The target was an RNA polymerase sigma factor 70 region 4 type 2 domain-containing protein from Sphingomonadales.

Target sequence: MIARLLIRLRHRRALRLIEQALATMDELPRAVFERARFGNLNHAQIADELGITVTEVEQHFAAAMLHIVDHTDPVGGP

Starting nanobody, numbered sequentially along the chain: EVQLVESGGGVVQPGGSLRLSCAASGFTFSIDYMYWYRQAAGIERELIASINSGGDPSYVDSVKGRFTISRDNSENTMYLQMNSLRAEDTGLYYCAADRLDKDDGVLVFYWGQGTLVTVSS

Modelled complex:
Amino acid sequence: MIARLLIRLRHRRALRLIEQALATMDELPRAVFERARFGNLNHAQIADELGITVTEVEQHFAAAMLHIVDHTDPVGGP
Amino acid sequence: EVQLVESGGGVVQPGGSLRLSCAASGFTFSIDYMYWYRQAAGIERELIASINSGGDPSYVDSVKGRFTISRDNSENTMYLQMNSLRAEDTGLYYCAADRLDKDDGVLVFYWGQGTLVTVSS
């Protein structure tokens, strides 16, 4: 019971934090992140879709991941 | 317990090479992306390379052509081969790994303690 409640609270917090991170992220890093992680596109496909270079996609992906790390709780397990 | 342990750091002269390793243990789930980050004194941490579970690498411009990321999923180990090292590559190198739940969007990061790389004259 207590362990299940704690898991649910941590899950809801983690979800809230990632939602806030995406909402506060600049548009291009967010667009790259969403396509790479949820859309299963590789960086060349993302570049074509967004009309930018692959180098720019890689820069935006890096910016997105740094933004997420800064706005979430980086944790090793339990 | 989940652990990421980096190794392979050290002191090298400019133009030298180092190979970093990151061993992941205690995971009861599939690791999605693995990453190398670095942090120089007084500077914010930067992502320098990433690799997905299929082995597809990505690099930032400052290391492209000099660094090679790879992973061995059977050993849950990631590597960073660093060639043509420069003084500006000096810093603490962190391994990271993540898990993304695509259904609800929850992303959890796991970090190591870092391994020091010093490139000095």

All structures and changes in binding were predicted by computation, and none was measured.

## Variant 1

D104→V and Y110→L altered two CDR3 residues of the starting nanobody, the first baseline. D104 had hydrogen-bonded to target H11, and Y110 had rested against target V75. For this variant, predicted binding deteriorated. No reliable complex emerged, so the cost could not be traced to either contact.

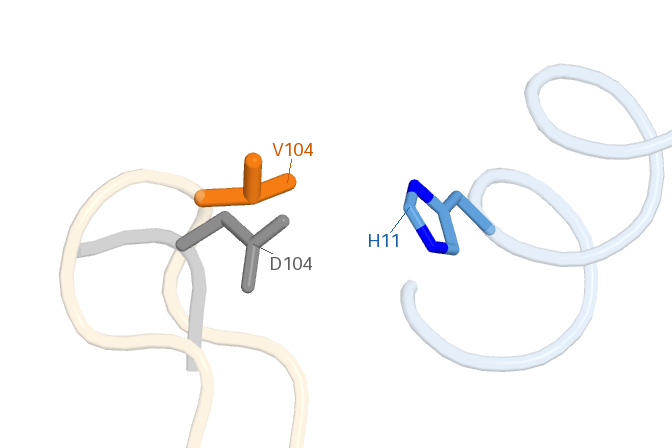
D104→V near target H11, with the old side chain in gray, the new one in orange and target residues in blue. Only one of the repeated predictions is pictured each time, with dashes for its possible hydrogen bonds; the text follows the consensus of the predictions, so the two can differ.

## Variant 2

Y33→R replaced a CDR1 ring lying against target R37 and F61, while V108→F enlarged a residue that grazed target V75. Put simply, the binder was expected to stick less tightly. R33 retained only F61, F108 brushed target H11, and binder F109 lost target P74. Charge repulsion from R37 may have disfavored the arginine.

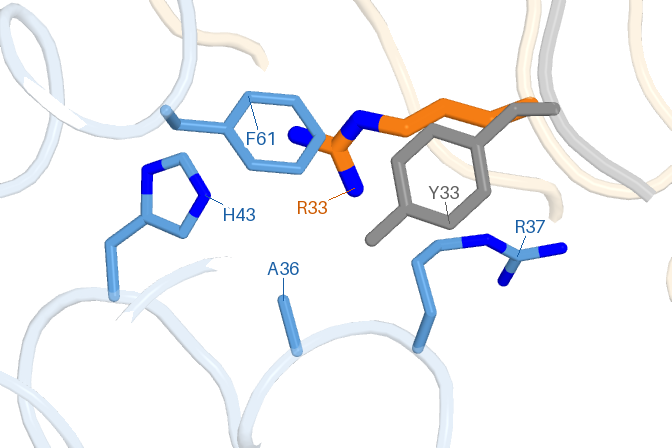
Y33→R among target A36, R37, H43 and F61.

## Variant 3

Y35→H, S58→K and F109→Y were combined. Y35 had hydrogen-bonded to target R37 and touched M65, S58 had been peripheral, and F109 had covered target M65, I68, V69 and P74. Against the baseline, the computed outcome was strongly negative. The complex was poorly defined, but histidine may have fallen short of R37, or the added hydroxyl may have suited the nonpolar patch badly.

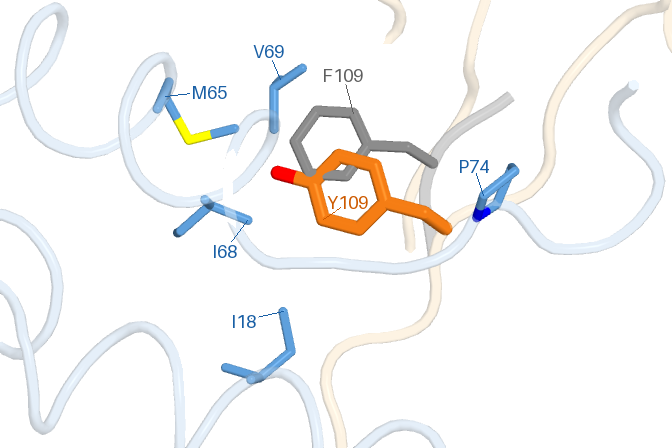
F109→Y beside target I18, M65, I68, V69 and P74.

## Variant 4

L100→R, G105→I and L107→M all lay in CDR3. On the target, L100 had contacted R37 and F38, G105 had skimmed I18 and F38, and L107 had met F33 and I68. Modelled binding weakened for this variant. No dependable structure resulted, although an arginine beside target R37 was a plausible liability.

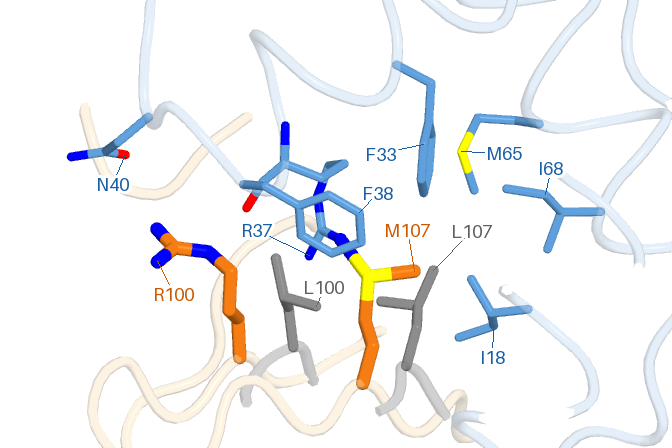
L107→M and L100→R with target I18, F33, R37, F38 and I68.

## Variant 5

V106→A trimmed a CDR3 side chain that touched target L15. In short, the binder was predicted to hold more tightly, and it became the baseline. A106 nestled against target H11, A14 and L15, while binder D101 gained contact with H11 and D104 with L15. The smaller residue probably let the loop settle closer to the helix.

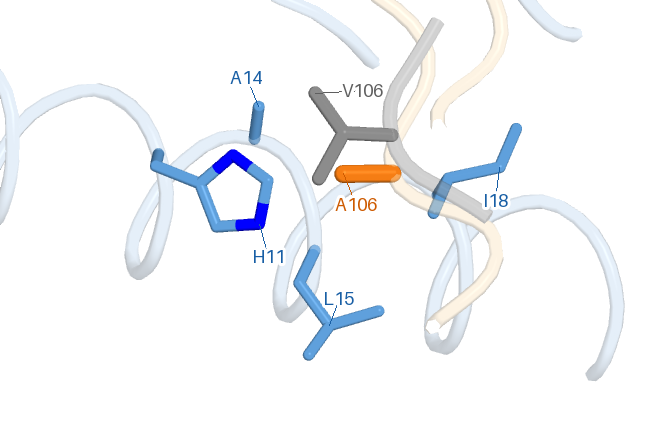
V106→A against target H11, A14, L15 and I18.

## Variant 6

Y33→D, S58→R and D98→W came next. Y33 had contacted target R37 and F61, S58 had grazed target H43 and E58, and D98 had formed a salt bridge with R37. Relative to the baseline, computed binding fell sharply. The nanobody could not be placed reliably, perhaps because a bulky, uncharged indole had replaced the arginine's partner.

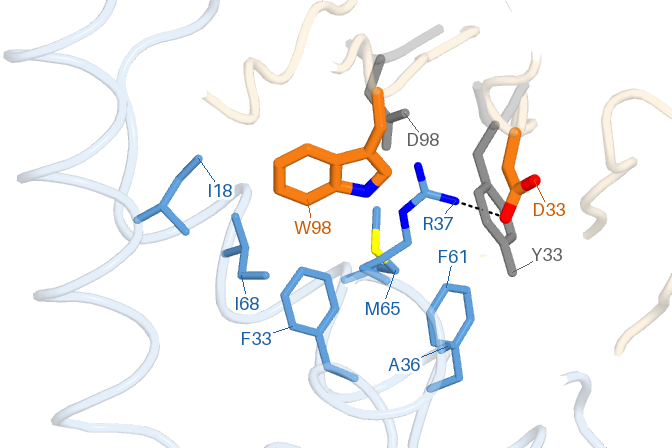
D98→W and Y33→D with target F33, R37, F61 and M65.

## Variant 7

Y33→W, G105→I and L107→F each added bulk. Y33 had lain against target R37 and F61, G105 near target L15, I18 and F38, and L107 against target I18 and F33. For this variant, predicted binding declined. W33 added target A36, I105 engaged L15, and F107 kept both partners. However, binder Y35 lost its hydrogen bond to R37 and F109 lost target I68, suggesting that the extra volume displaced neighbors.

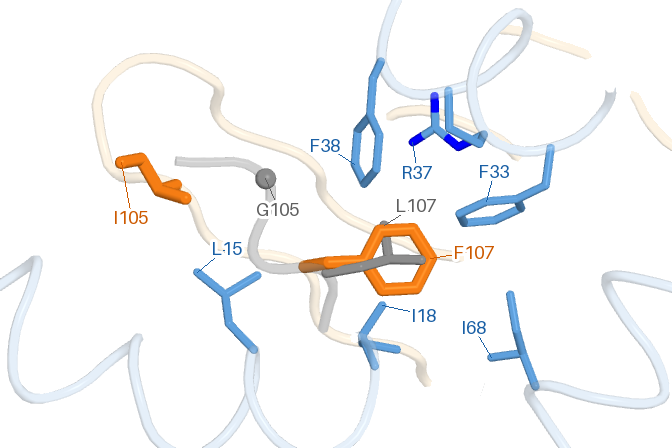
L107→F and G105→I near target L15, I18, F33 and F38.

## Variant 8

Y33→W, at the contact with target R37 and F61, was paired with D104→I. The aspartate had hydrogen-bonded to target H11 and touched L15. Put simply, a far looser hold was predicted. No credible complex was obtained. Both hydrophobic replacements of D104 had now accompanied losses, hinting at a polar preference, though neither was tested alone.

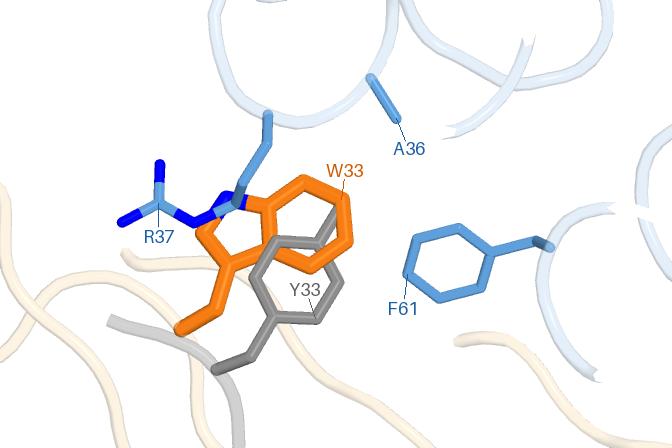
Y33→W beside target A36, R37 and F61.

## Variant 9

D98→E lengthened the acid paired with target R37 by one methylene. The computed effect against the baseline was strongly negative, and the binding mode became uncertain. Since charge was conserved, the salt bridge probably depended on precise reach in this baseline's geometry.

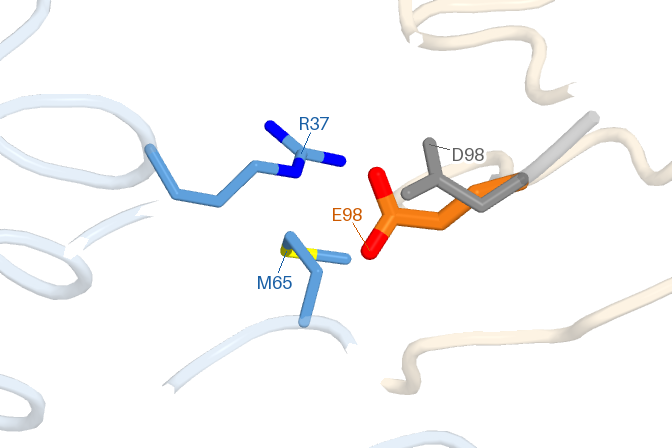
D98→E with target R37 and M65.

## Variant 10

Y33→F, Y35→W and L107→F changed three contacts with the target: Y33 with R37 and F61, Y35 with R37 and M65, and L107 with I18 and F33. For this variant, modelled binding deteriorated greatly. With no trustworthy structure, loss of the Y35 hydroxyl and its hydrogen bond to R37 remained only a possible cause.

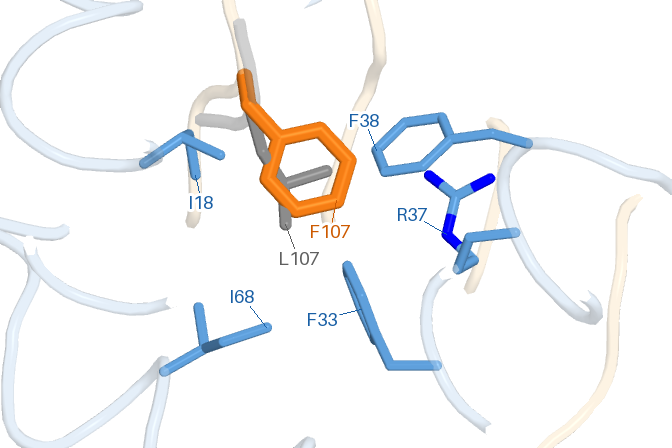
L107→F among target I18, F33, R37, F38 and I68.

## Variant 11

G26→D altered a CDR1 position without stable target contact, and L107→M replaced the leucine against target I18 and F33. In brief, the binder was expected to stick more tightly, and both mutations were kept. M107 reached target I68 as well, although binder D32 lost its salt bridge to target R37 and F109 lost target P74. Flexible methionine may have fitted this hydrophobic patch better, but its contribution was not isolated.

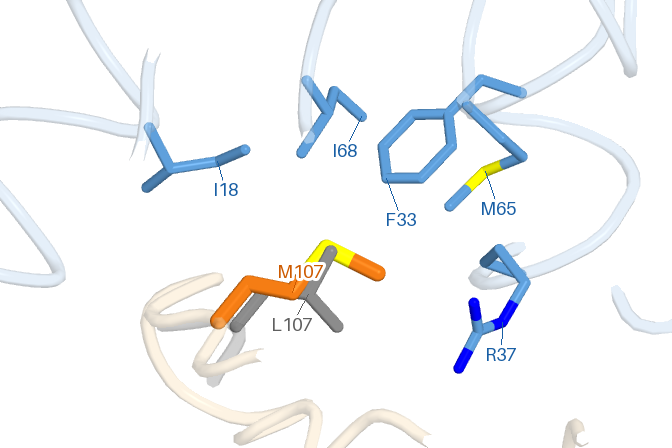
L107→M with target I18, F33, M65 and I68.

## Variant 12

F29→S removed a CDR1 ring with no lasting target contact, while G105→N added a side chain near target L15, I18 and F38. Compared with the baseline, the computed outcome was negative. N105 leaned on F38, but binder D104 lost target H11 and L15, and binder E1 lost its salt bridge with target R10. These losses may have outweighed new packing by binder K102 and W111.

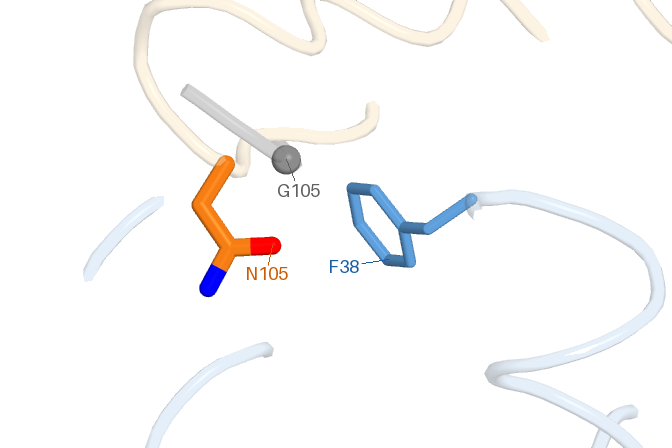
G105→N beside target F38.

## Variant 13

G105→N was combined with N52→D and R99→W. Neither N52 nor R99 had engaged the target steadily, and G105 had only skimmed it. For this variant, predicted binding improved, and all three mutations entered the baseline.

W99 lay against target R4, I7 and R8, N105 made a backbone-to-backbone hydrogen bond with target I18, and D52 stayed unengaged. Binder T28 and F29 reached target H11 as D104 released it, and F29 also met I7. The broad indole plausibly extended the interface along this helix, although the mutations could not be credited separately.

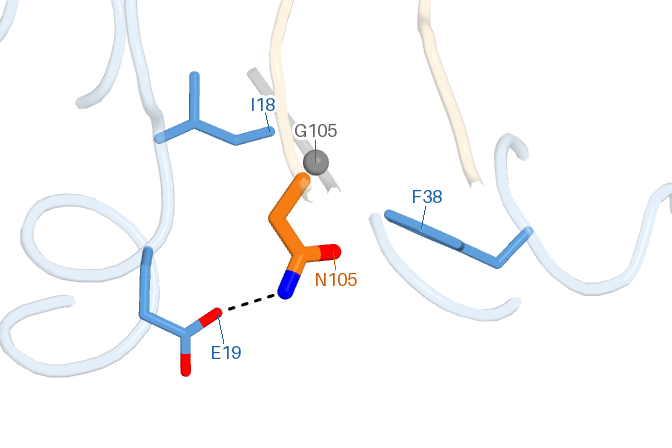
G105→N near target I18, E19 and F38, with the previous binder superimposed on the new pose.

## Variant 14

D98→E, K102→D and V108→I all fell in CDR3. D98 had paired with target R37, and V108 had touched target H11 and L15. K102 had contacted target F38 and hydrogen-bonded to N40 and the R37 backbone. Put simply, tighter binding was predicted, and all three were carried forward.

E98 kept the salt bridge, D102 retained only N40, and I108 held both partners. The nanobody shifted, bringing framework Y37 onto target M65 and R45 onto target V69, while contacts with target F61 and A62 lapsed. This repositioning may explain why the glutamate, so costly in variant 9, was now accommodated.

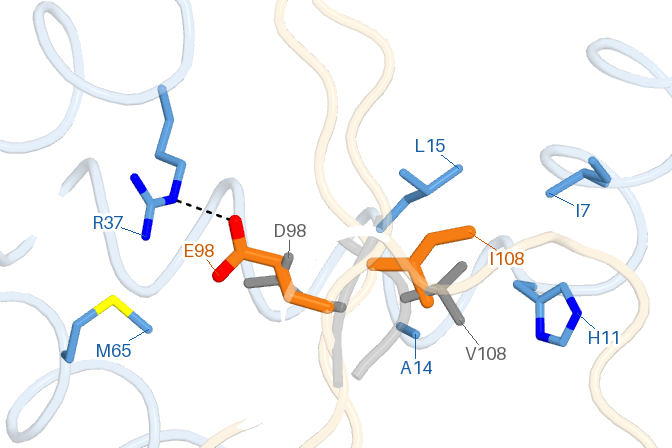
V108→I and D98→E with target H11, L15, R37 and M65.

## Variant 15

T28→Y and Y35→V accompanied the reversion E98→D. T28 had touched target R10 and hydrogen-bonded to H11, while Y35 and E98 had both held target R37. Against the baseline, the computed result was severely negative. No convincing arrangement was found. Removing the hydroxyl while shortening the acid may have left R37 poorly anchored.

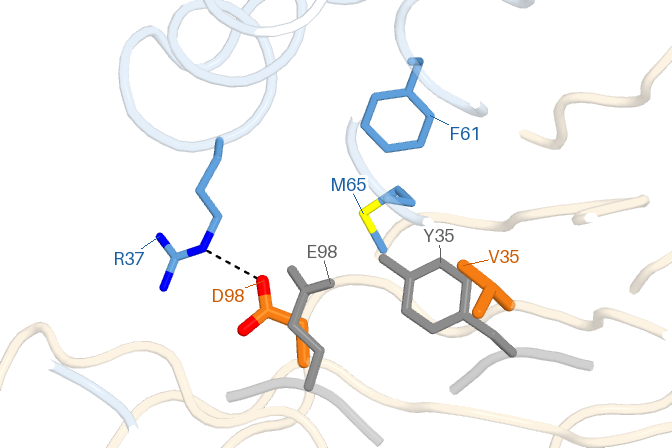
Y35→V and E98→D near target R37, F61 and M65.

## Variant 16

N105→R replaced an asparagine resting on target F38. Predicted binding persisted essentially unchanged, and the baseline kept N105. R105 also lay on F38, binder L47 regained target A62, and binder T28 lost its hydrogen bond to target H11. Either side chain apparently supplied adequate packing.

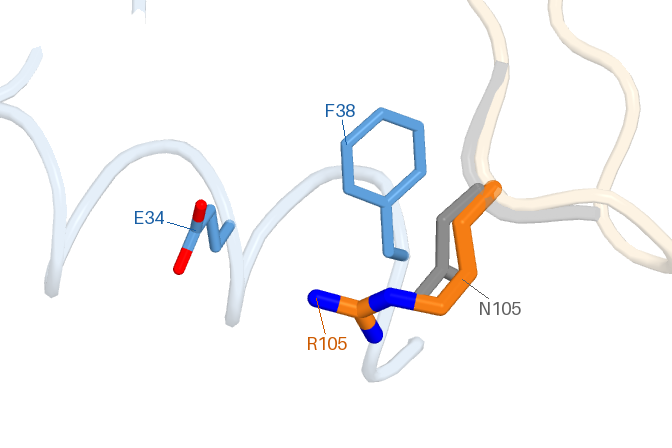
N105→R beside target E34 and F38.

## Variant 17

F29→L, D101→E and I108→L all faced the target's N-terminal helix. There, F29 had touched I7 and H11, D101 had formed salt bridges with R4 and R8, and I108 had met H11 and L15. In short, the binder was expected to stick less tightly. E101 and L108 preserved those contacts, but L29 lost H11, binder T28 lost its hydrogen bond, and W99 left target I7 and R8. Reduced aromatic packing was a likely cause.

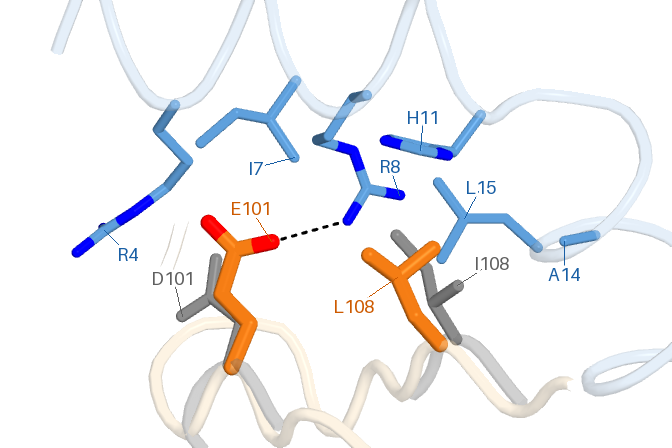
I108→L and D101→E along target R4, R8, H11 and L15.

## Variant 18

D52→N, N105→G and M107→L restored three starting residues. D52 had lacked a steady partner, N105 had touched target F38, and M107 had contacted target I18, F33 and I68. Relative to the baseline, computed binding was far poorer. No well-defined complex was available to explain this, though the remodelled CDR3 may have come to rely on N105 or M107.

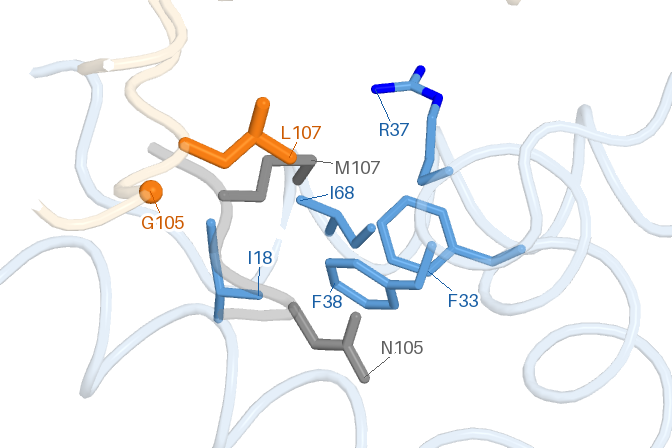
M107→L and N105→G with target I18, F33, F38 and I68.

## The resulting design

Variant 14 was the best design, with predicted binding far above the start and a confidently modelled interface. It carried G26→D, N52→D, D98→E, R99→W, K102→D, G105→N, V106→A, L107→M and V108→I.

Final sequence: EVQLVESGGGVVQPGGSLRLSCAASDFTFSIDYMYWYRQAAGIERELIASIDSGGDPSYVDSVKGRFTISRDNSENTMYLQMNSLRAEDTGLYYCAAEWLDDDDNAMIFYWGQGTLVTVSS

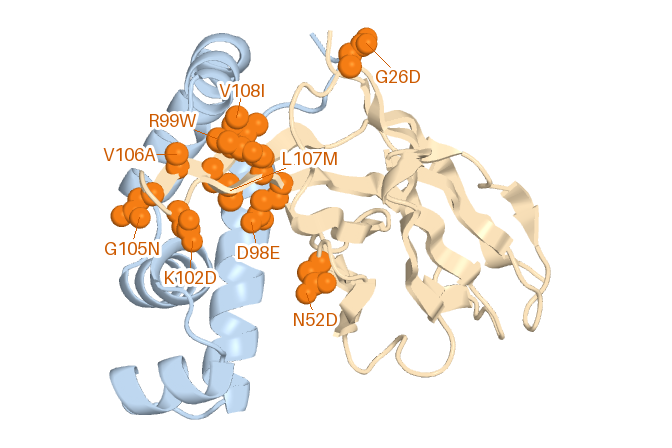
The final complex, with the target in pale blue, the binder in pale orange and side chains differing from the start as orange spheres.

The predictions favored a binder that held target R37 with tyrosine at 35 and an acid at 98, whose preferred length seemed to depend on the pose. Hydrophobic binder residues M107 and F109 covered target I18, F33, M65, I68 and V69, supported by framework Y37 and W111. Along the target's N-terminal helix, the favored binder had aromatics at 29 and 99, a small residue at 106, an aliphatic one at 108, and acids at 101, 103 and 104 facing target R4 and R8.

The predictions argued against replacing binder Y35, placing arginine near target R37, putting hydrophobic residues at 104, or crowding positions 33 and 107 with bulkier side chains, although each of these cautions rested on combined mutations.